Researcher: The target is the outer membrane transport energization protein TonB from Odoribacteraceae, possibly a single domain of it: MSLFFLITLIFTFDQVHAIQKDKNIYSQEPYLYLNVDKLPRFKYKNMNVTDYLYSKMEWPNDLDGQFSMIVSFVVTKDGRVDNVKVEKSECDECNKEVIRVLMQMPGWKAGKVDNKNVDVKLYLPISFRLFDSSILPQ

The starting binder is a nanobody, numbered sequentially rather than by an antibody scheme: QVQLQESGGGLVQAGGSLRLSCAASGNPEGLNIVGWYRQAPGKEREFVAAIFSGGRTKYADSVKGRFTISRDNAKNTVYLQMNSLKPEDTAVYYCASGNIKYWGQGTQVTVSS

Co-folded model of the target and the binder:
């Protein structure tokens, strides 16, 4: 319960944190937010993850308005992105592009336990607001 | 951070043409979709045209066949060629990013009859 609340609270910011320290030592599973000393961070040209996704996606036709999704993925100890899954989506036609762009993201810094890089599973809430032929910006 | 600046507005007679420019500076890699919007006095701001990074375009029905949006990625500039202008096209024209994060200050277009 508290673990998911911590993940949800962090989802209101540009970076996502997940920890699960003791279980990962023996299971070869990625660490969850509460179990790491330093969280993975995305560092690329002053962009947050949402900005990067917006800039690199090939956007579907006729998509406008505000859309939210929750994705999960692993930032590996080498700073790569693996195991991307769309957990919830208000834009099912965006899912393949989000996965493609996340898998190709440069600039992730691995999380750490005891000053060593470790694999960390993150849950990332993403919100896009797009306008096209029908929405007036305010 | 991206800054957008419009230019090319002015006064023109009906049937005439204007070309608007939207120059991007700062970190233009953060752009993808760039759109043109317009606001006439007493009216809500409305969509005019958009261009995607891959070159795909969309137009409002009221401007199809008369307006052409294009982009020059080397100059980080998006253009709106407006032909066969009508008094109804009179408005302040704004360029903006598709994620509605960045807006220009606007350029006035006035079409006299």
């Amino acid at each position: 319960m508290s673990l998911f609340f911590l993940i949800t609270l962090i989802f209101t910011f540009d970076q996502v944190h997940a920890i699960q320290k003791d279980k990962n030592i023996y299971s070869q599973e990625p660490y969850l937010y509460l179990n790491v000393d330093k969280l993975p961070r995305f560092k690329y040209k002053n962009m947050n993850v949402t900005d990067y996704l917006y800039s690199k996606m090939e956007w579907p036709n006729d998509l406008d308005g505000q859309f939210s999704m929750i994705v999960s993925f692993v930032v590996t100890k080498d700073g790569r992105v693996d195991n991307v899954k769309v957990e919830k989506s208000e834009c099912d036609e965006c899912n393949k592009e989000v996965i493609r762009v996340l898998m190709q993201m440069p600039g992730w810094k691995a999380g750490k336990v005891d000053n060593k890089n470790v694999d960390v599973k993150l849950y990332l809430p993403i919100s896009f607001r797009l306008f096209d032929s029908s929405i007036l910006p305010q | 951070q991206v800054q957008l600046q419009e230019s090319g507005g002015g006064l023109v007679q009906a049937g005439g043409s204007l070309r608007l420019s939207c120059a991007a500076s700062g970190n233009p890699e953060g752009l993808n979709i760039v759109g043109w919007y317009r606001q006439a006095p007493g009216k809500e701001r409305e969509f005019v045209a958009a261009i995607f990074s891959g070159g795909r375009t969309k137009y409002a029905d009221s401007v199809k066949g008369r307006f052409t949006i294009s982009r020059d990625n080397a100059k980080n500039t998006v253009y709106l060629q407006m032909n066969s202008l009508k008094p109804e096209d009179t408005a302040v024209y704004y360029c903006a990013s598709g994620n509605i994060k960045y807006w220009g200050q606007g350029t006035q277009v006035t079409v006299s009859s």

Where does it sit?

Modeller: It spans two target segments. One runs from Tyr44 to Asn61, with Asp51, Tyr54, Ser55 and Lys56 in helix; the other runs from Arg129 to Pro137. All structures and binding effects here are computed, and none is measured. Each design mutates the template, meaning the best binder so far.

Researcher: How would G30F with I33L, both in CDR1, change engagement with the target?

Modeller: Predicted engagement is about the same, so the template stays. Gly30 hardly reaches the target, whereas Phe30 packs against its Met47 and Asp51. Leu33 rests on target Tyr54 and Phe131 instead of Trp59, losing a backbone hydrogen bond to Tyr54. Gains and losses may cancel.

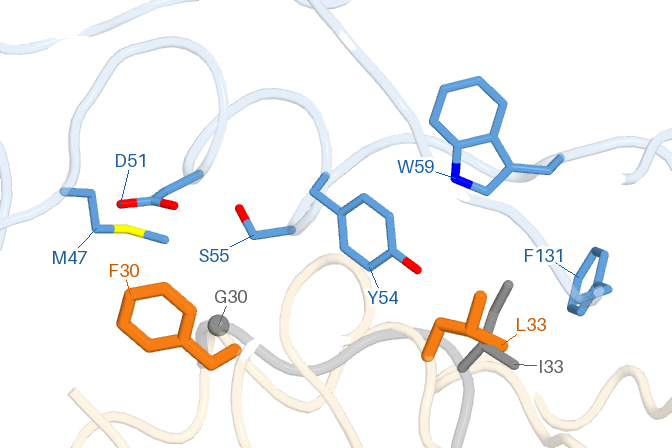
G30F and I33L near target Met47, Asp51, Tyr54, Trp59 and Phe131, with old side chains gray, new ones orange and target residues blue. Only one of the repeated predictions is pictured each time, with dashes for its possible hydrogen bonds; the text goes by what most predictions agree on, which may be fewer bonds.

Researcher: What does N99G, in CDR3, do to affinity?

Modeller: Predicted affinity decreases. Asn99 lies against target Tyr54 and hydrogen-bonds to it through its own backbone. Glycine only grazes that ring, the pose shifts, and binder Ile33 and Gly98 also lose their bonds to Tyr54, which may explain the drop.

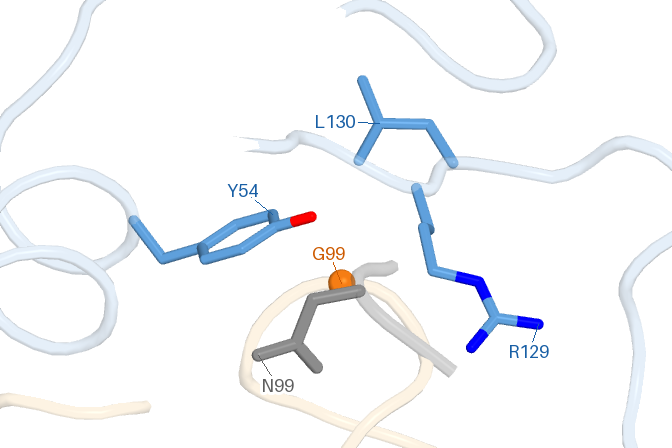
N99G beside target Tyr54, Arg129 and Leu130.

Researcher: Is a design combining G30F and N99G stronger or weaker than the template?

Modeller: Stronger, by prediction, and it becomes the template. Gly99 again gives up the hold on target Tyr54 and the pose shifts, but Phe30 now covers target Met47 and Asp51. Since N99G alone is unfavorable, the added ring appears to make the difference in this background.

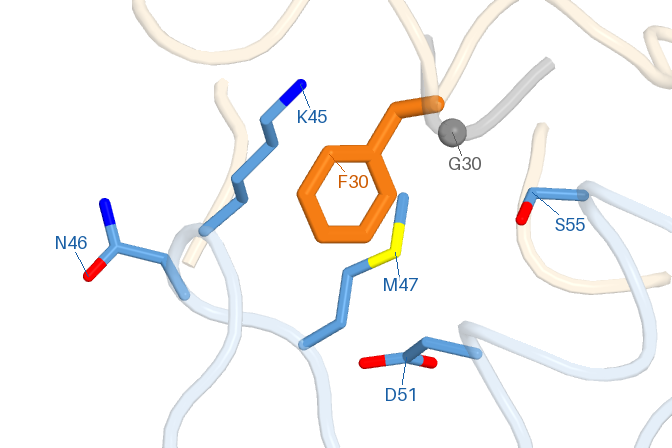
G30F near target Lys45, Met47 and Asp51.

Researcher: Does Y102A, in CDR3, improve complementarity?

Modeller: No, modelled binding worsens. Tyr102 packs against target Asp51 and hydrogen-bonds to it, while alanine makes no lasting contact. A long side chain with a polar tip seems to suit that aspartate.

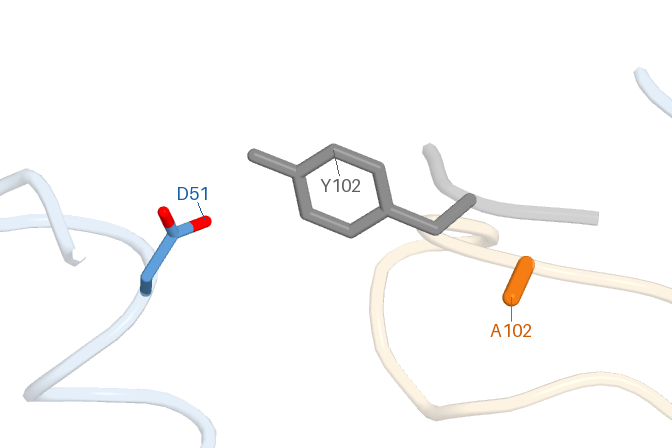
Y102A beside target Asp51.

Researcher: How would I100L, also in CDR3, change engagement?

Modeller: It is predicted to weaken it. Ile100 has a backbone-to-backbone hydrogen bond with target Arg129 and packs against Arg129, Ile135 and Leu136. Leucine keeps only the Arg129 packing. The two are equally large, so shape probably matters: isoleucine branches nearer the backbone.

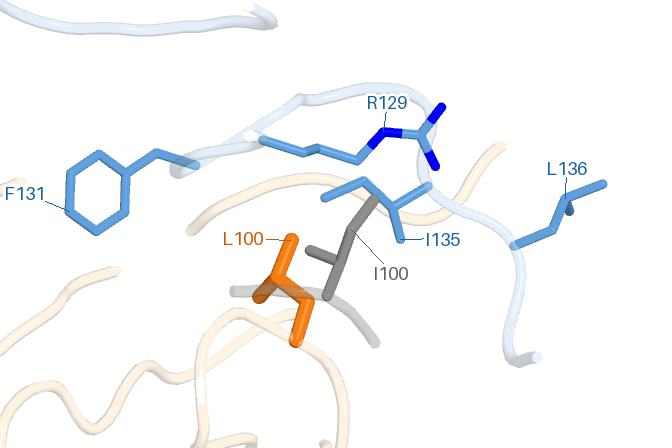
I100L among target Arg129, Phe131, Ile135 and Leu136.

Researcher: What happens to affinity with R56S in CDR2 and G98Y in CDR3?

Modeller: Predicted affinity falls sharply. Arg56 hydrogen-bonds to target Asn61 and the backbone of Trp59 and Pro60; serine barely reaches Asn61. Tyr98 adds packing on target Asp51 and Tyr54 and a bond to the Asp51 backbone, where glycine only brushes Tyr54. Either mutation could be responsible.

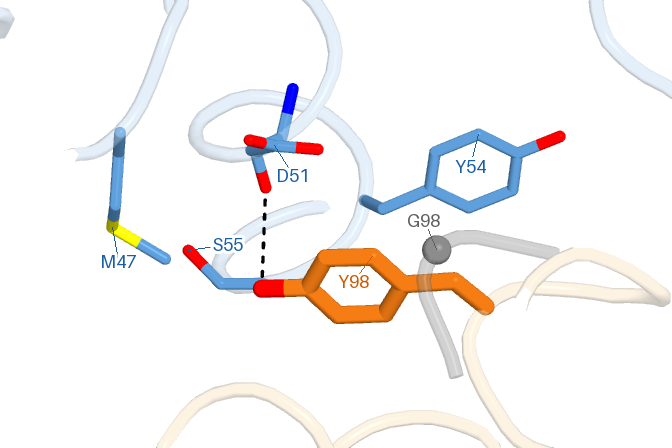
G98Y near target Met47, Asp51, Tyr54 and Ser55.

Researcher: Is I33L on its own stronger or weaker?

Modeller: It is predicted to be stronger, and is carried forward. Both side chains pack against target Tyr54 and Trp59, so the contacts do not explain the gain. Leucine may simply fit those rings better in this pose.

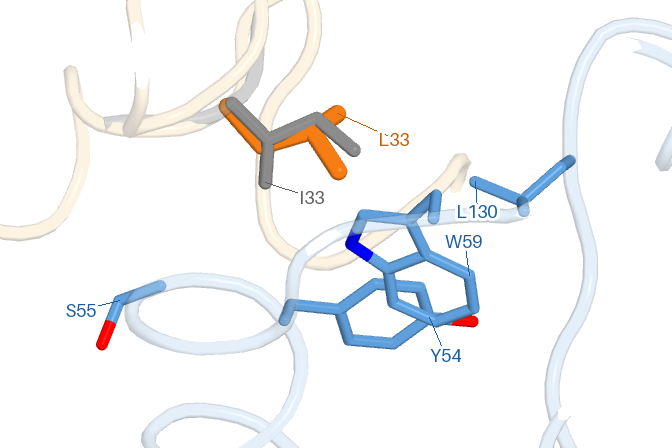
I33L beside target Tyr54 and Trp59.

Researcher: Does K58M, in CDR2, improve the fit?

Modeller: No, computed binding is much worse. Methionine packs against target Phe131 as lysine does, but has no charge. Farther away, binder Asn27 loses target Lys45, and binder Glu29 stops packing on target Tyr44. The effect may be indirect, since the local contact survives.

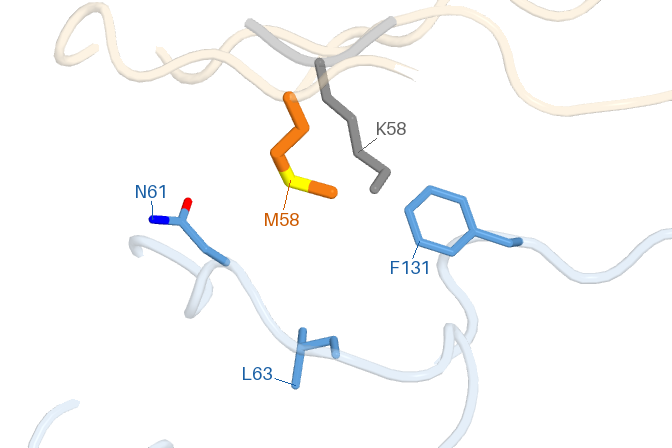
K58M near target Asn61, Leu63 and Phe131.

Researcher: How would Y102T change engagement?

Modeller: Predicted engagement weakens. Threonine has a hydroxyl, but keeps neither tyrosine's hydrogen bond nor its packing with target Asp51. Together with the alanine result, this suggests that reach matters.

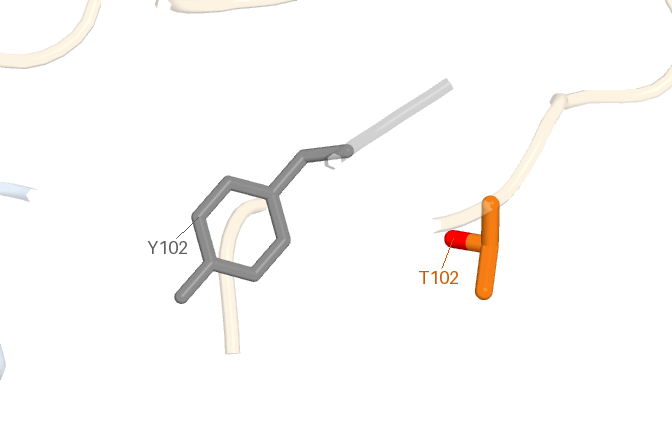
Y102T with the old binder laid onto the new pose and no target residue close enough to draw.

Researcher: What is the effect of F30S with I100N on affinity?

Modeller: Predicted affinity drops steeply, and no reliable pose emerges. Smaller polar residues replace the ring on target Met47 and Asp51 and the hydrophobic side chain on target Arg129, Ile135 and Leu136. Lost packing is a plausible cause, but the two effects cannot be separated.

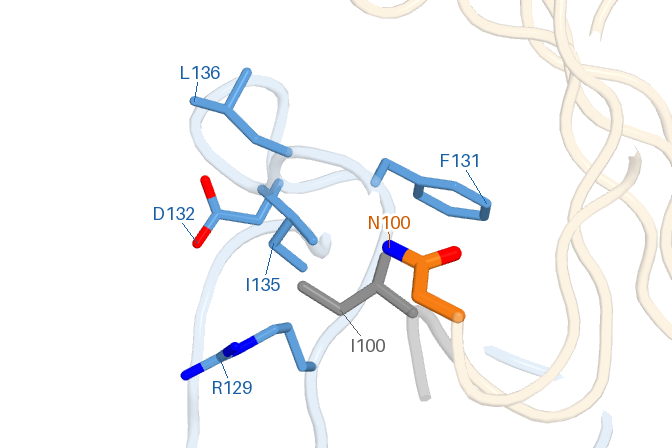
I100N near target Arg129, Phe131, Ile135 and Leu136.

Researcher: Is the F30L design stronger or weaker?

Modeller: Weaker, in the prediction. Leucine still touches target Met47 and Asp51, although binder Asn27 stops packing on target Lys45. A broad, flat ring may cover this patch better.

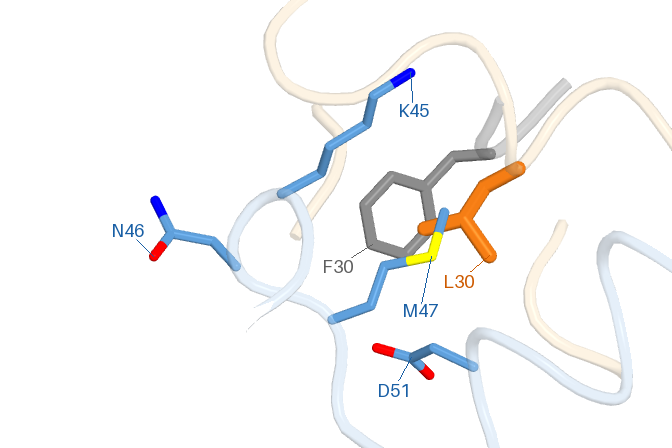
F30L near target Lys45, Met47 and Asp51.

Researcher: Does S53I, in CDR2, improve complementarity?

Modeller: Yes, modelled binding improves, and this becomes the template. Serine's hydrogen bond to the backbone of target Met57 gives way to packing on target Lys56 and Glu58. Those residues are charged at their tips, but their hydrocarbon stems can accommodate isoleucine. Binder Tyr37 also gains a bond to the target Phe131 backbone, while binder Leu33 leaves target Tyr54.

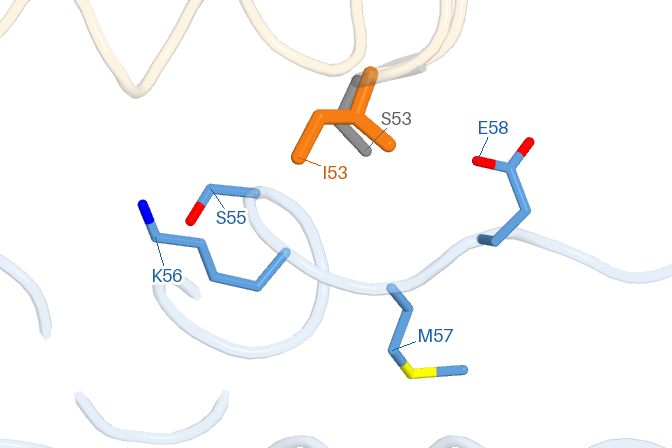
S53I beside target Lys56, Met57 and Glu58.

Researcher: How would E29N in CDR1, together with I100W, change engagement?

Modeller: It is predicted to weaken greatly. Glu29 forms salt bridges with target Lys45 and Lys56 and both packs against and hydrogen-bonds to Tyr44; neutral asparagine only rests on target Met47. Trp100 touches target Phe131 and Ile135 but loses isoleucine's contacts with Arg129 and Leu136. Lost charge, added bulk or both could be the cause.

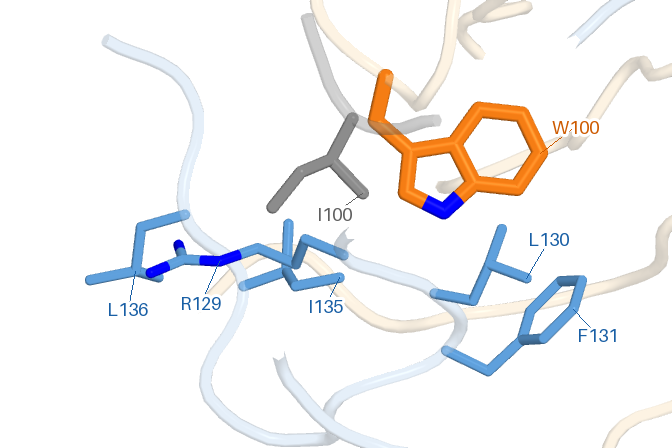
I100W among target Arg129, Phe131, Ile135 and Leu136.

Researcher: What does G98R do to affinity?

Modeller: Predicted affinity decreases. Where glycine skims target Tyr54, arginine packs against Thr50, Asp51 and Tyr54 and forms a salt bridge with Asp51. However, binder Tyr37 loses its bond to target Phe131. The new contacts do not explain the decline; perhaps the loop needs glycine's flexibility or small size.

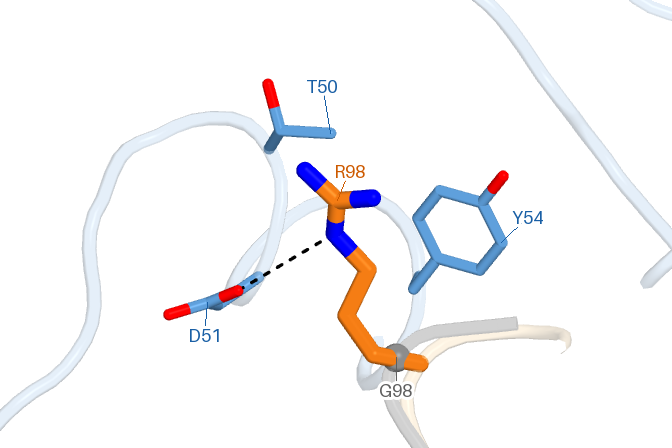
G98R near target Thr50, Asp51 and Tyr54.

Researcher: Is a design with F52I in CDR2 and Y102A stronger or weaker?

Modeller: Far weaker by prediction, with no dependable pose. It removes the Phe52 ring from target Trp59 and Phe131, and the Tyr102 contact from target Asp51. Y102A alone costs less on an earlier template, which suggests that F52I adds to the loss without proving it.

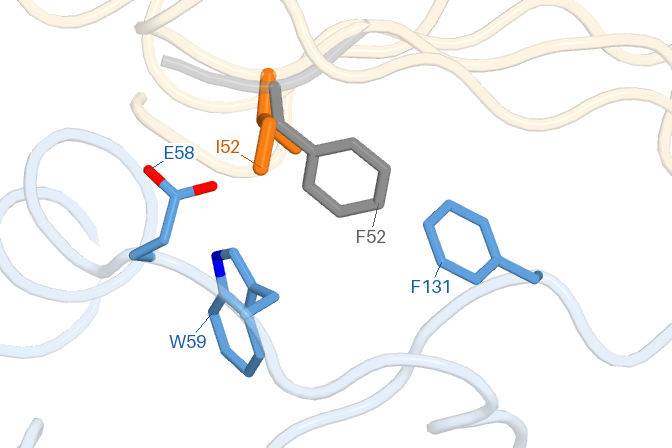
F52I laid onto the earlier design's pose, near target Glu58, Trp59 and Phe131.

Researcher: Does F30A improve the fit?

Modeller: No, computed binding worsens. Alanine loses the ring's packing on target Met47 and Asp51, and binder Asn27 loses its bond to the target Lys45 backbone. A new salt bridge from binder Lys101 to target Asp51 apparently does not compensate.

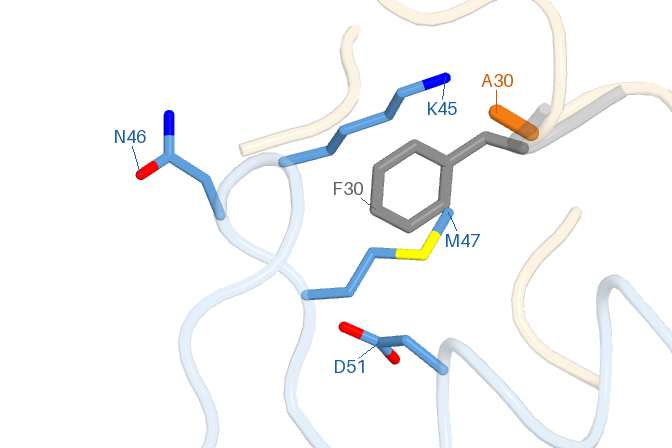
F30A near target Lys45, Met47 and Asp51.

Researcher: How would I100G change engagement?

Modeller: Predicted engagement weakens greatly. The packing on target Arg129, Ile135 and Leu136 disappears, along with the backbone bond to Arg129. The pose shifts, leaving glycine only grazing target Gln138. Isoleucine probably both fills this patch and holds the backbone in place.

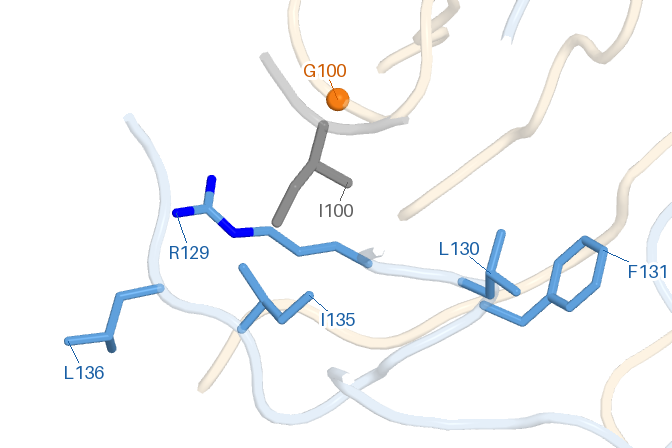
I100G near target Arg129, Phe131, Ile135 and Leu136.

Researcher: Which design is best overall?

Modeller: The one carrying G30F, I33L, S53I and N99G. It is predicted to bind far better than the start, with a confidently modelled interface: QVQLQESGGGLVQAGGSLRLSCAASGNPEFLNLVGWYRQAPGKEREFVAAIFIGGRTKYADSVKGRFTISRDNAKNTVYLQMNSLKPEDTAVYYCASGGIKYWGQGTQVTVSS

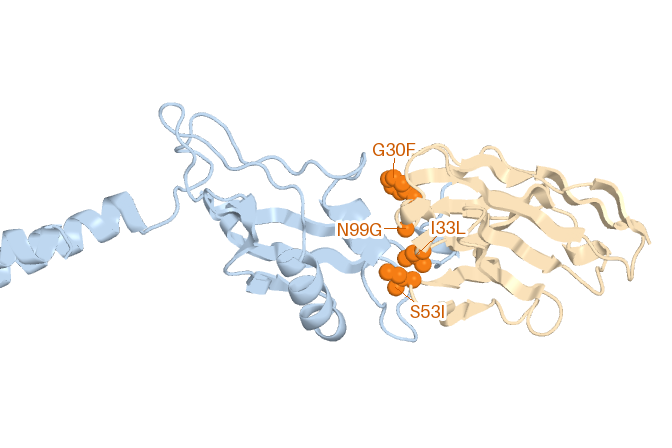
The whole final complex, with the target pale blue, the binder pale orange and side chains that differ from the start as orange spheres.

Researcher: What does this target want from a binder?

Modeller: The predictions favor well-shaped hydrophobic side chains: phenylalanine at binder position 30 against target Met47 and Asp51, leucine at 33 against Trp59, isoleucine at 53 along Lys56 and Glu58, and isoleucine at 100 against Arg129, Ile135 and Leu136. They also favor binder Tyr102 reaching target Asp51, binder Lys58 beside target Phe131, and glycine at 98. Gly99 is favorable only in the company of Phe30.

Binder Glu29 by the target lysines, Phe52 on target Trp59 and Phe131, and Arg56 at target Asn61 look worth keeping, though each is changed only alongside another mutation.

The predictions argue against shrinking positions 30, 100 or 102, enlarging 98, or swapping Lys58 for methionine. Even an isomer, or an extra salt bridge, can lower predicted affinity here.